Nanobody edits against a Chitinophagaceae Arm DNA-binding domain-containing protein

The target is an Arm DNA-binding domain-containing protein from Chitinophagaceae, possibly a single domain of it. The site spans its strands, an adjoining helical face and nearby loops.

Target sequence: MCKCSKIRRDGTSLIFIQYCYTSDKRTLLNTEVAIPPAYWKRSRIAANLPEIFGDPEALNKRLKAMLRIVEDIISHAVQKKIIDLLTFVKGTFKPDVGEKML

Starting nanobody (VHH): QVQLQESGGGLVQAGGSLRLSCAASGSIDDFDINGWYRQAPGKEREFVAAIYSRGVTQYADSVKGRFTISRDNAKNTVYLQMNSLKPEDTAVYYCAVIPMFLGEPDYWGQGTQVTVSS

The two are predicted to dock like this:
């Protein structure tokens, strides 16, 4: 497992959601949210995130909305008996789901 | 930072039932995935069941209809109710907490032995 995303030239790292069906197979879902790693606290963006990187409350809302949508995709795939859950979840996830919630 | 402790394993006759518990300590995120995996001697560890933060459940085909995963958030405990047990269910059962965000390690319990005799 990669311990962290690559740090970009602006000092930020992309936040990824991971979905795992088995212990050794995972798919990574790009949220397109990027912040400096120092402000990532256990599953949320710290409240003291510098304003130039965005509003931490709004960004955390987007991330939470994305997780809920991922769970809905999984629930749908299970209900429809989709054979390759990892591929289906990856192909269905759209990083702009937070915009739908606005 | 999360420690997991399984309990409830043991020896049971085919057709019997067991309930496994997984108590968690430390900081667990609301969105972490709670799961059960098992490993029989000489085989790879395989997925058994998972429960997601909103209560969505997922099961391996081999256990659907016989096993039920549930969670008590107040006790920070996840359960696996295993009914109609078969000898092929014999394995070490592991609970796991799998963070939904990359960068956090997976957390695993030490395992509890389930042995189903014919």
């Amino acid at each position: 497992m990669c311990k962290c995303s690559k740090i970009r030239r602006d000092g930020t790292s992309l936040i990824f959601i991971q979905y795992c069906y088995t212990s050794d197979k995972r798919t990574l879902l790009n949220t397109e949210v990027a912040i400096p790693p120092a402000y990532w606290k256990r599953s949320r963006i710290a409240a003291n995130l510098p304003e130039i990187f965005g509003d931490p409350e709004a960004l955390n809302k987007r991330l939470k909305a994305m997780l809920r949508i991922v769970e809905d995709i999984i629930s749908h795939a299970v209900q429809k008996k989709i054979i390759d859950l990892l591929t289906f979840v990856k192909g269905t996830f759209k990083p702009d789901v937070g915009e739908k919630m606005l | 930072q999360v420690q997991l402790q399984e309990s409830g394993g043991g020896l049971v006759q085919a057709g019997g039932s067991l309930r496994l518990s997984c108590a968690a300590s430390g900081s667990i995120d609301d969105f972490d995935i709670n799961g059960w995996y098992r490993q029989a001697p000489g085989k790879e560890r395989e997925f058994v069941a998972a429960i997601y933060s909103r209560g969505v459940t997922q099961y391996a085909d081999s256990v659907k209809g016989r096993f039920t995963i549930s969670r008590d958030n107040a006790k920070n405990t996840v359960y696996l109710q295993m009914n109609s047990l078969k000898p092929e269910d014999t394995a070490v059962y592991y609970c796991a907490v799998i963070p939904m965000f990359l960068g956090e390690p997976d957390y695993w319990g030490q395992g509890t032995q389930v042995t189903v005799s014919s």

Numbering is sequential along each chain, not by an antibody scheme. Initially, the binder's CDR3 pairs with the target strand bearing Phe16 and Gln18, CDR2 lies against the target helix around Glu71, and CDR1 reaches target Arg42, Ser43, Lys64 and Leu67. All structures and binding effects here are computed predictions, not experimental results. Each variant is made from the working design, the best one so far.

1. Arg54Ala in CDR2 is paired with Met100His in CDR3. Arg54 contacts target Arg68 and Glu71 and forms a salt bridge with Asp72, while Met100 rests on target Leu67 and Val70. Modelling places the pair level with the working design, so neither is kept. The backbone hydrogen bonds to target Glu71 and Gln18 survive, and His100 still reaches Leu67, which may explain the tolerance.

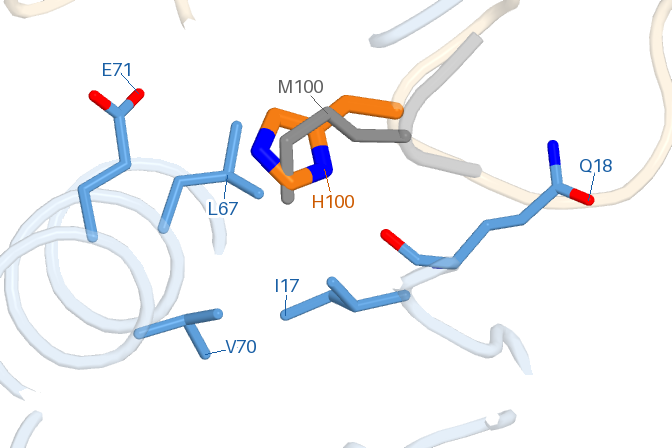
Met100His with target Gln18, Leu67 and Val70, showing the old side chain in gray, the new in orange and target residues in blue. Only one of the repeated predictions is pictured each time, with dashes for its possible hydrogen bonds; the text counts only contacts that most of the models share.

2. Ile33Tyr changes a CDR1 residue with no stable target contact. For the binder carrying it, predicted association is favored over the working design, and the edit is kept. Tyr33 lies against target Cys20, so the longer aromatic side chain probably fills space beside the strand that isoleucine leaves open.

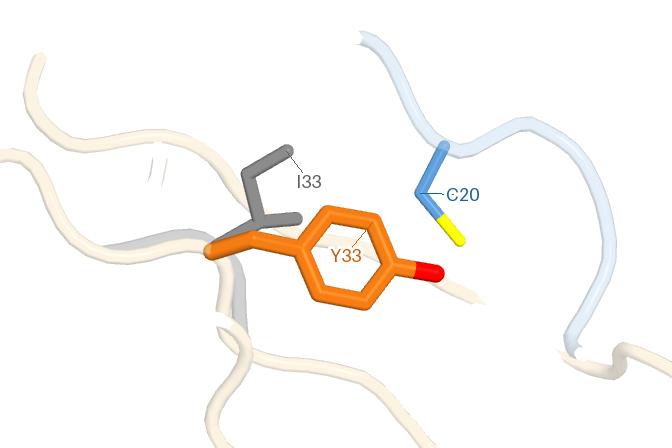
Ile33Tyr beside target Cys20.

3. Asp106Thr replaces the CDR3 carboxylate that pairs with target Arg26. It is expected to leave binding as is, and is not adopted. Thr106 has no lasting partner, while binder Glu104 gains a hydrogen bond to target Trp40. The salt bridge may be worth little, or its loss may be offset.

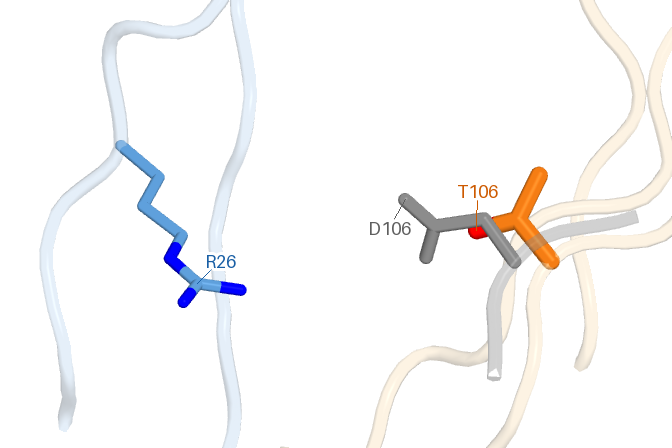
Asp106Thr beside target Arg26.

4. Val56Asn in CDR2 comes with Ile98Gln in CDR3. Val56 touches target Glu71 and Ser75, and Ile98 touches target Cys20 and Arg26. The prediction puts this variant far below the working design, and it is dropped. No reliable pose emerges, so new contacts cannot be read. Polar amides may be poor substitutes for nonpolar packing at either position.

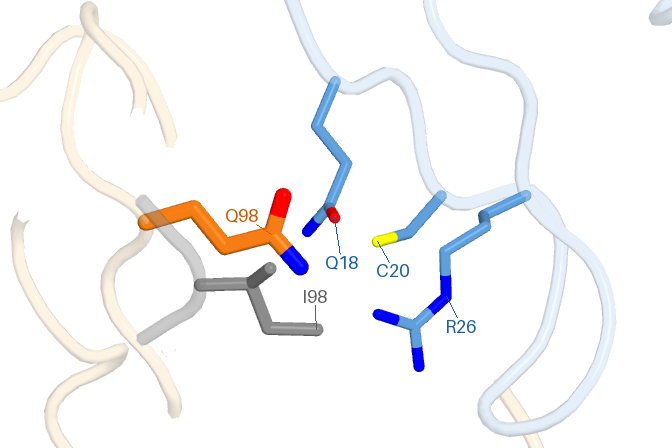
Ile98Gln with target Gln18, Cys20 and Arg26.

5. Gly103Tyr adds a side chain where the CDR3 backbone hydrogen-bonds to that of target Lys3. Modelled association is disfavored relative to the working design, so glycine stays. Tyr103 meets target Cys4, Ile15, Pro37 and Trp40 and bonds to the Ser13 backbone, but the Lys3 bond is gone. Accommodating the ring may distort a turn suited to glycine.

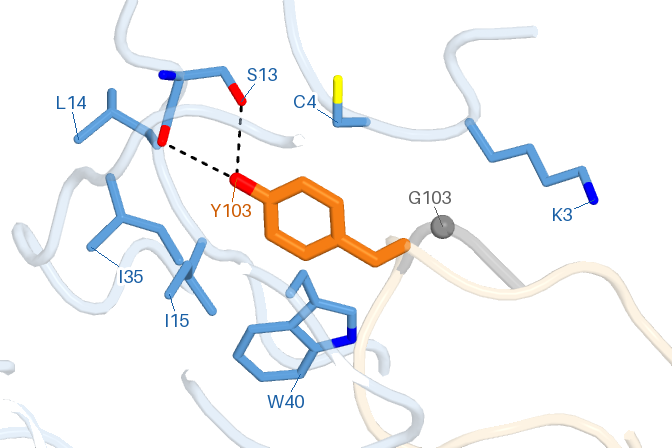
Gly103Tyr with target Lys3, Cys4, Ser13, Ile15 and Trp40.

6. Gln58Ile in CDR2 is combined with Leu102Ile in CDR3. Gln58 hydrogen-bonds to target Tyr19 and touches Val78, while Leu102 sits on target Phe16 and Leu28. The pair is expected to weaken binding and is discarded. Ile58 contacts target Tyr21 and Ile74, and Ile102 adds target Lys3, Cys4 and Gln18. This packing may not repay the lost hydrogen bonds from position 58 to Tyr19 and from binder Gly103 to Lys3.

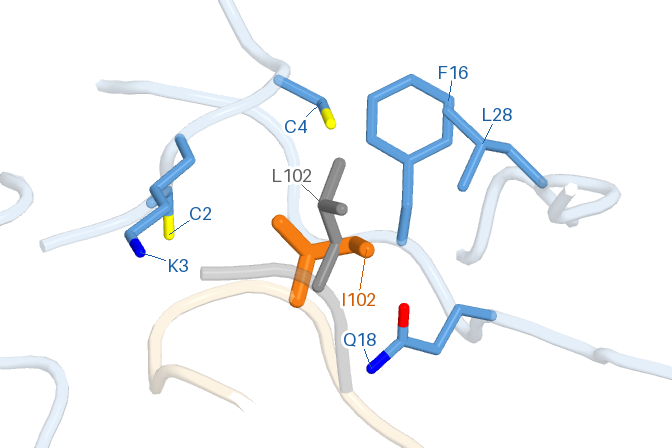
Leu102Ile with target Lys3, Cys4, Phe16, Gln18 and Leu28.

7. Val56Ala accompanies Phe101Ile in CDR3. Val56 rests on target Glu71 and Ser75, and Phe101 sits among target Ile15, Ile17, Trp40, Ser43, Leu63 and Leu67. The computed result falls below the working design, which stands. Ala56 only grazes its partners, and Ile101 retains just Trp40 and Leu67. Both smaller side chains probably underfill their sites, though their effects cannot be separated.

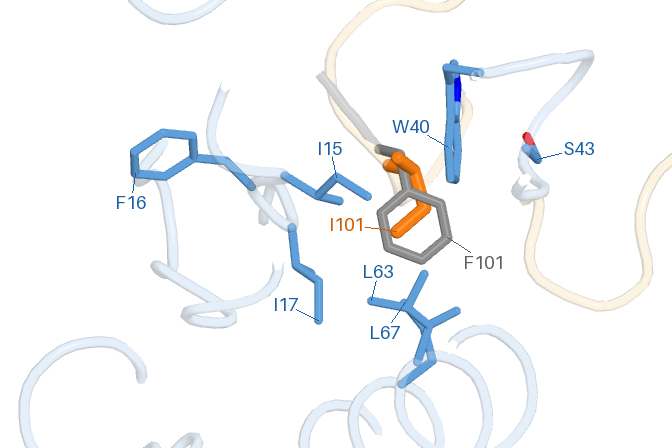
Phe101Ile with target Ile15, Ile17, Trp40, Leu63 and Leu67.

8. Phe31Trp in CDR1 is joined by Tyr107Asp in CDR3. Phe31 lies on target Lys64 and Leu67, and Tyr107 hydrogen-bonds to target Arg42. Association is predicted to be less favorable than for the working design, and neither edit is kept. Trp31 has the same partners, and binder Asp106 and Asp107 form salt bridges with Arg42, but framework Tyr37 leaves target Thr22 and Ser23. The added bulk or charge may shift how the binder sits.

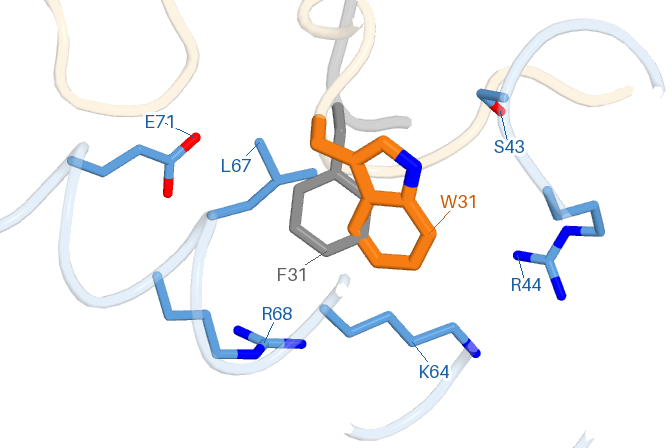
Phe31Trp with target Ser43, Lys64, Leu67 and Arg68.

9. Phe101Met alone replaces the ring in the largely hydrophobic pocket around target Ile15, Trp40 and Leu67. Modelling ranks it far below the working design, so phenylalanine stays. Met101 keeps most partners but misses Ile15, and binder Gly103 loses its bond to target Lys3. The pocket seems to prefer a broad, rigid ring, although the contacts do not explain why this fares worse than the variant containing Ile101.

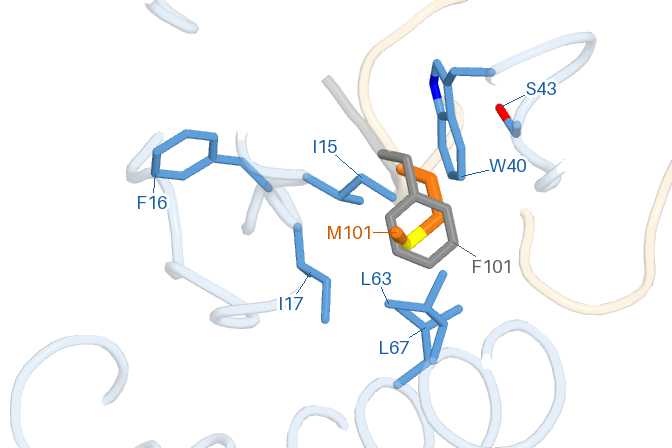
Phe101Met with target Ile15, Ile17, Trp40, Leu63 and Leu67.

10. Val56Thr is paired with Glu104Asp in CDR3. Val56 contacts target Glu71 and Ser75, and Glu104 leans on target Arg42. For this binder, computed association is favored over the working design, and both edits carry forward. Thr56 keeps its packing and hydrogen-bonds to Glu71, while Asp104 adds bonds to target Trp40 and the Ser43 backbone. Either set of polar contacts could outweigh the loss of binder Gly103's bond to target Lys3.

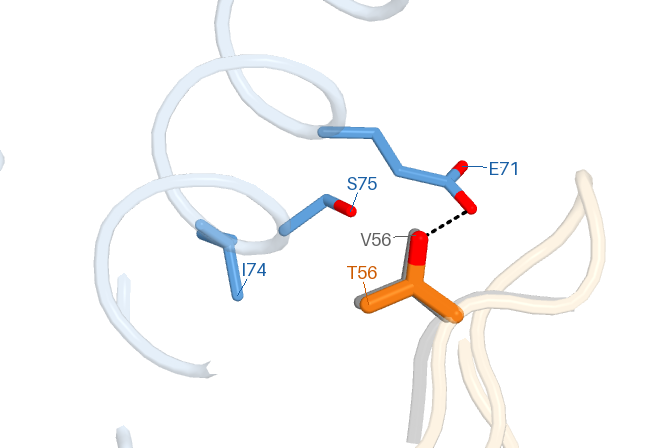
Val56Thr with target Glu71, Ile74 and Ser75.

11. Tyr52Phe in CDR2 comes with Leu102Trp. Tyr52 now rests on target Glu71 and Ile74, and Leu102 on target Phe16 and Leu28. The pair is expected to improve binding, and both are kept. Phe52 adds target Tyr19, Trp102 extends to target Lys3, Cys4, Ser5 and Gln18, and binder Gly103 regains its Lys3 bond. The indole plausibly bridges the strand and the N-terminal loop, though Phe52 may also contribute.

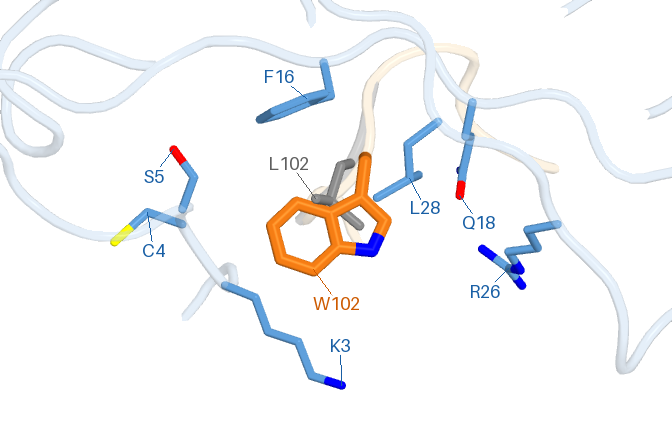
Leu102Trp with target Lys3, Cys4, Ser5, Phe16, Gln18 and Leu28.

12. Gly55Arg alters a CDR2 residue whose backbone bonds to target Glu71. The prediction places it level with the working design, which is unchanged. Arg55 makes only that same bond, so its charge apparently goes unused despite the nearby carboxylate.

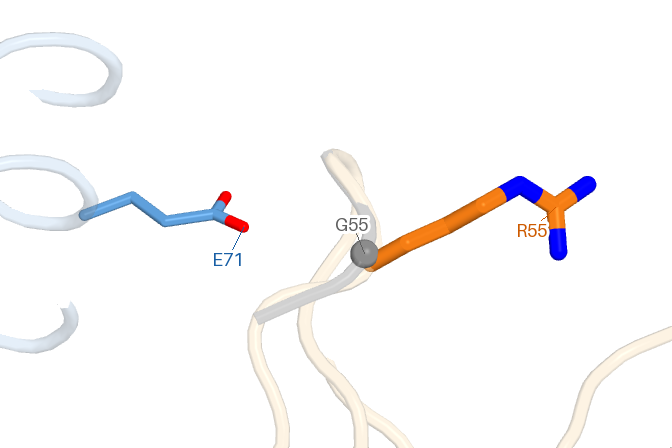
Gly55Arg beside target Glu71.

13. Thr57Phe in CDR2 is combined with Pro99Tyr in CDR3. Thr57 hardly reaches target Val78, and the Pro99 backbone bonds to target Gln18. Predicted association is disfavored relative to the working design, and both are dropped. Phe57 gains nothing. Tyr99 engages target Arg42, but binder Asp32 loses its salt bridge there, and binder Asp29 and Ser53 also lose contacts. Tyrosine may compete with CDR1, or the loop may miss proline's rigidity.

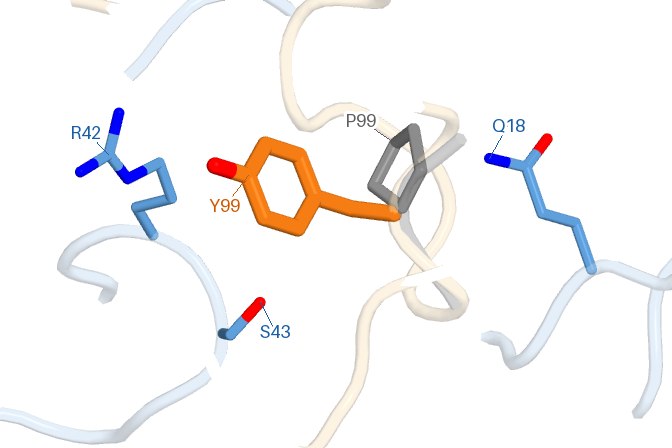
Pro99Tyr with target Gln18, Arg42 and Ser43.

14. Phe31Gly removes the CDR1 ring lying on target Lys64 and Leu67. The edit is expected to improve binding and is carried forward. Gly31 only brushes target Ser43 and Leu67, while binder Asp104 gains packing against target Trp40. The contacts do not fully explain this. Less bulk may let the loops settle, which would also fit the variant containing Trp31.

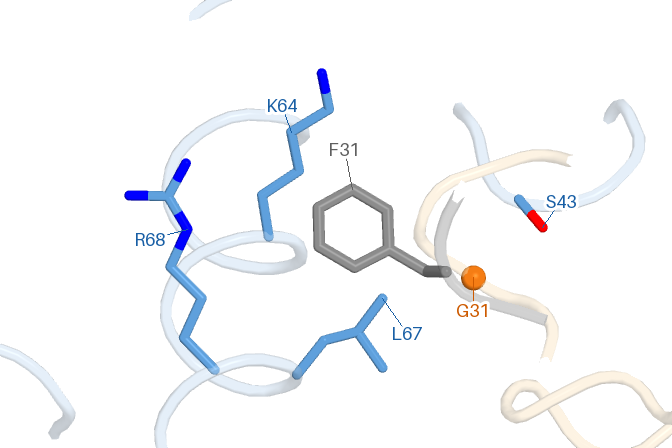
Phe31Gly with target Ser43, Lys64, Leu67 and Arg68.

15. Trp102Thr accompanies the reversion Asp104Glu. Trp102 spans the target's strands and N-terminal loop, and Asp104 contacts target Trp40, Arg42 and Ser43. Modelling puts the pair far below the working design, and it is discarded. Thr102 touches only target Phe16 and Gln18, Glu104 keeps only Arg42, and binder Gly103 and Pro105 lose contacts. Both the missing indole and the longer acid could loosen this stretch of CDR3.

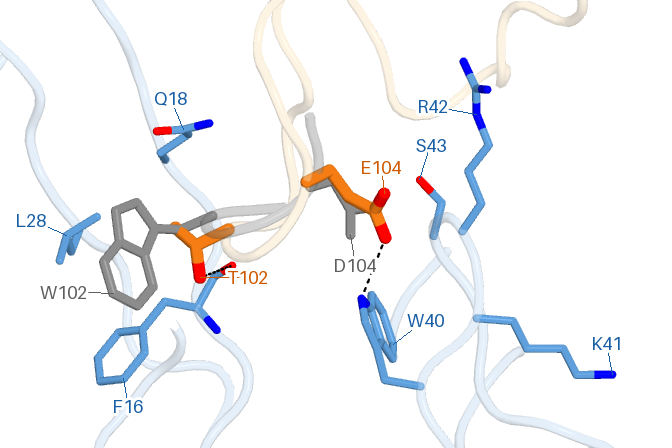
Trp102Thr and Asp104Glu with target Phe16, Gln18, Leu28, Trp40, Arg42 and Ser43.

16. Tyr33Ala truncates a CDR1 residue that by now only skims target Cys20. Predicted association is strongly disfavored relative to the working design, so tyrosine stays. Ala33 makes no stable contact, and the neighbors rearrange, with binder Trp102 leaving target Gln18 and binder Gly103 trading target Lys3 for Gln18. So light a direct contact hardly explains the drop, and the ring may instead brace CDR3.

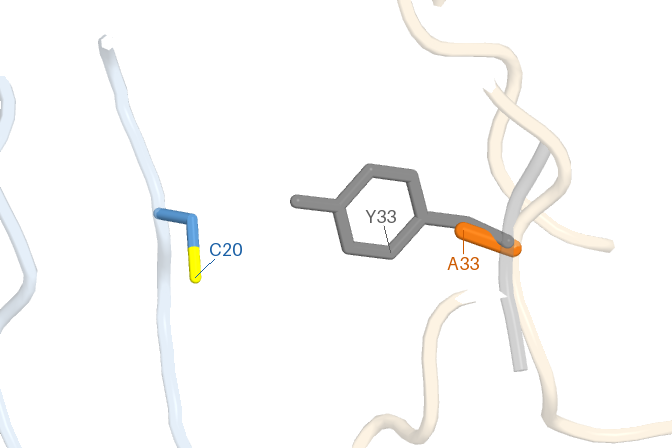
Tyr33Ala beside target Cys20.

17. Gly55Ser returns to the CDR2 position whose backbone bonds to target Glu71. It is expected to leave binding unchanged and is not adopted. Ser55 keeps that bond and adds none. As with arginine, the backbone seems to do the work.

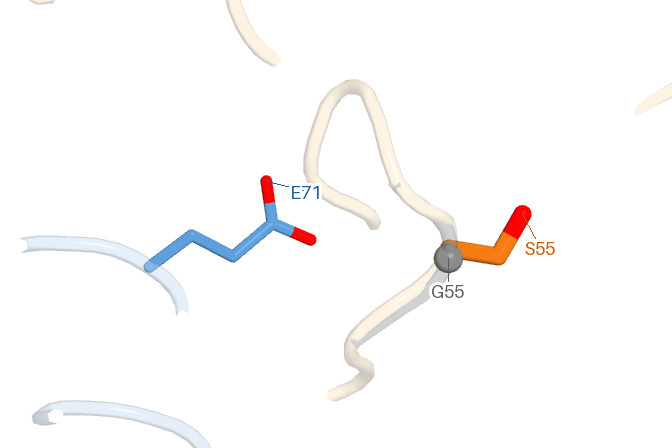
Gly55Ser beside target Glu71.

18. Gln58Glu puts a charge on the CDR2 residue that bonds to target Tyr19 and touches Val78. The computed result is level with the working design, so glutamine stays. Glu58 preserves both contacts, suggesting that shape and hydrogen bonding matter more here than charge.

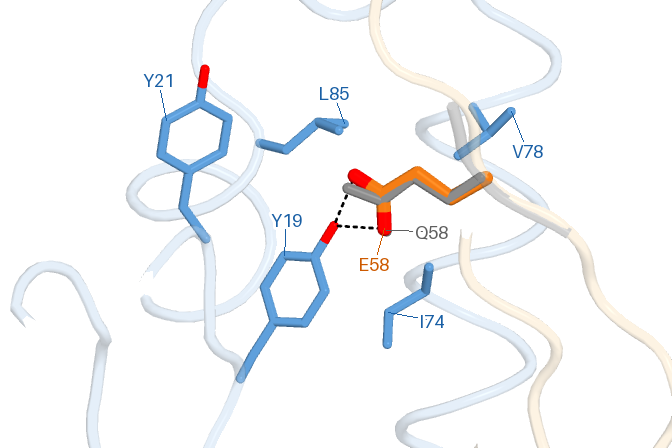
Gln58Glu with target Tyr19, Tyr21, Ile74 and Val78.

The best design overall is variant 14, which carries Phe31Gly, Ile33Tyr, Tyr52Phe, Val56Thr, Leu102Trp and Glu104Asp. It is predicted to bind far better than the starting nanobody, and its interface is modelled with confidence.

Final sequence: QVQLQESGGGLVQAGGSLRLSCAASGSIDDGDYNGWYRQAPGKEREFVAAIFSRGTTQYADSVKGRFTISRDNAKNTVYLQMNSLKPEDTAVYYCAVIPMFWGDPDYWGQGTQVTVSS

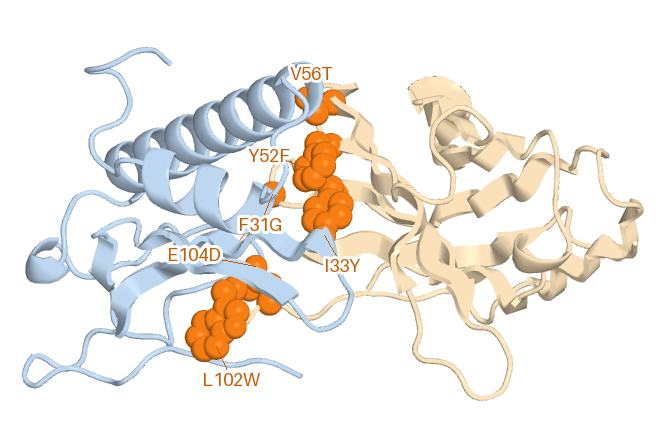
The final complex, with the target in pale blue, the binder in pale orange and side chains that differ from the start as orange spheres.

The predictions favor a CDR3 that pairs its backbone with target Phe16 and Gln18 and supplies two aromatic anchors. Binder Phe101 fills the pocket around target Ile15, Trp40 and Leu67, and binder Trp102 reaches from the strands to the N-terminal loop. Glycine suits binder position 103, and a short acid at 104 can bond to target Trp40 and Ser43. In CDR1, they favor tyrosine at 33, probably as a support, and glycine over a large ring at 31.

In CDR2, the favored arrangement has Phe52 against target Tyr19 and Ile74, backbone groups and the Thr56 hydroxyl around target Glu71, and glutamine or glutamate at 58 bonding to Tyr19. The preferences at binder positions 52, 56, 102 and 104 rest on paired edits, so their individual shares are uncertain. Position 55 tolerates change, and the salt bridges of binder Arg54 and Asp106 appear dispensable. The predictions argue against replacing the rings at 33 and 101 with smaller aliphatic side chains or adding bulk at 103. Less directly, they warn against a small residue at 102, amides at 56 and 98 together, and aromatic rings at 57 and 99 together.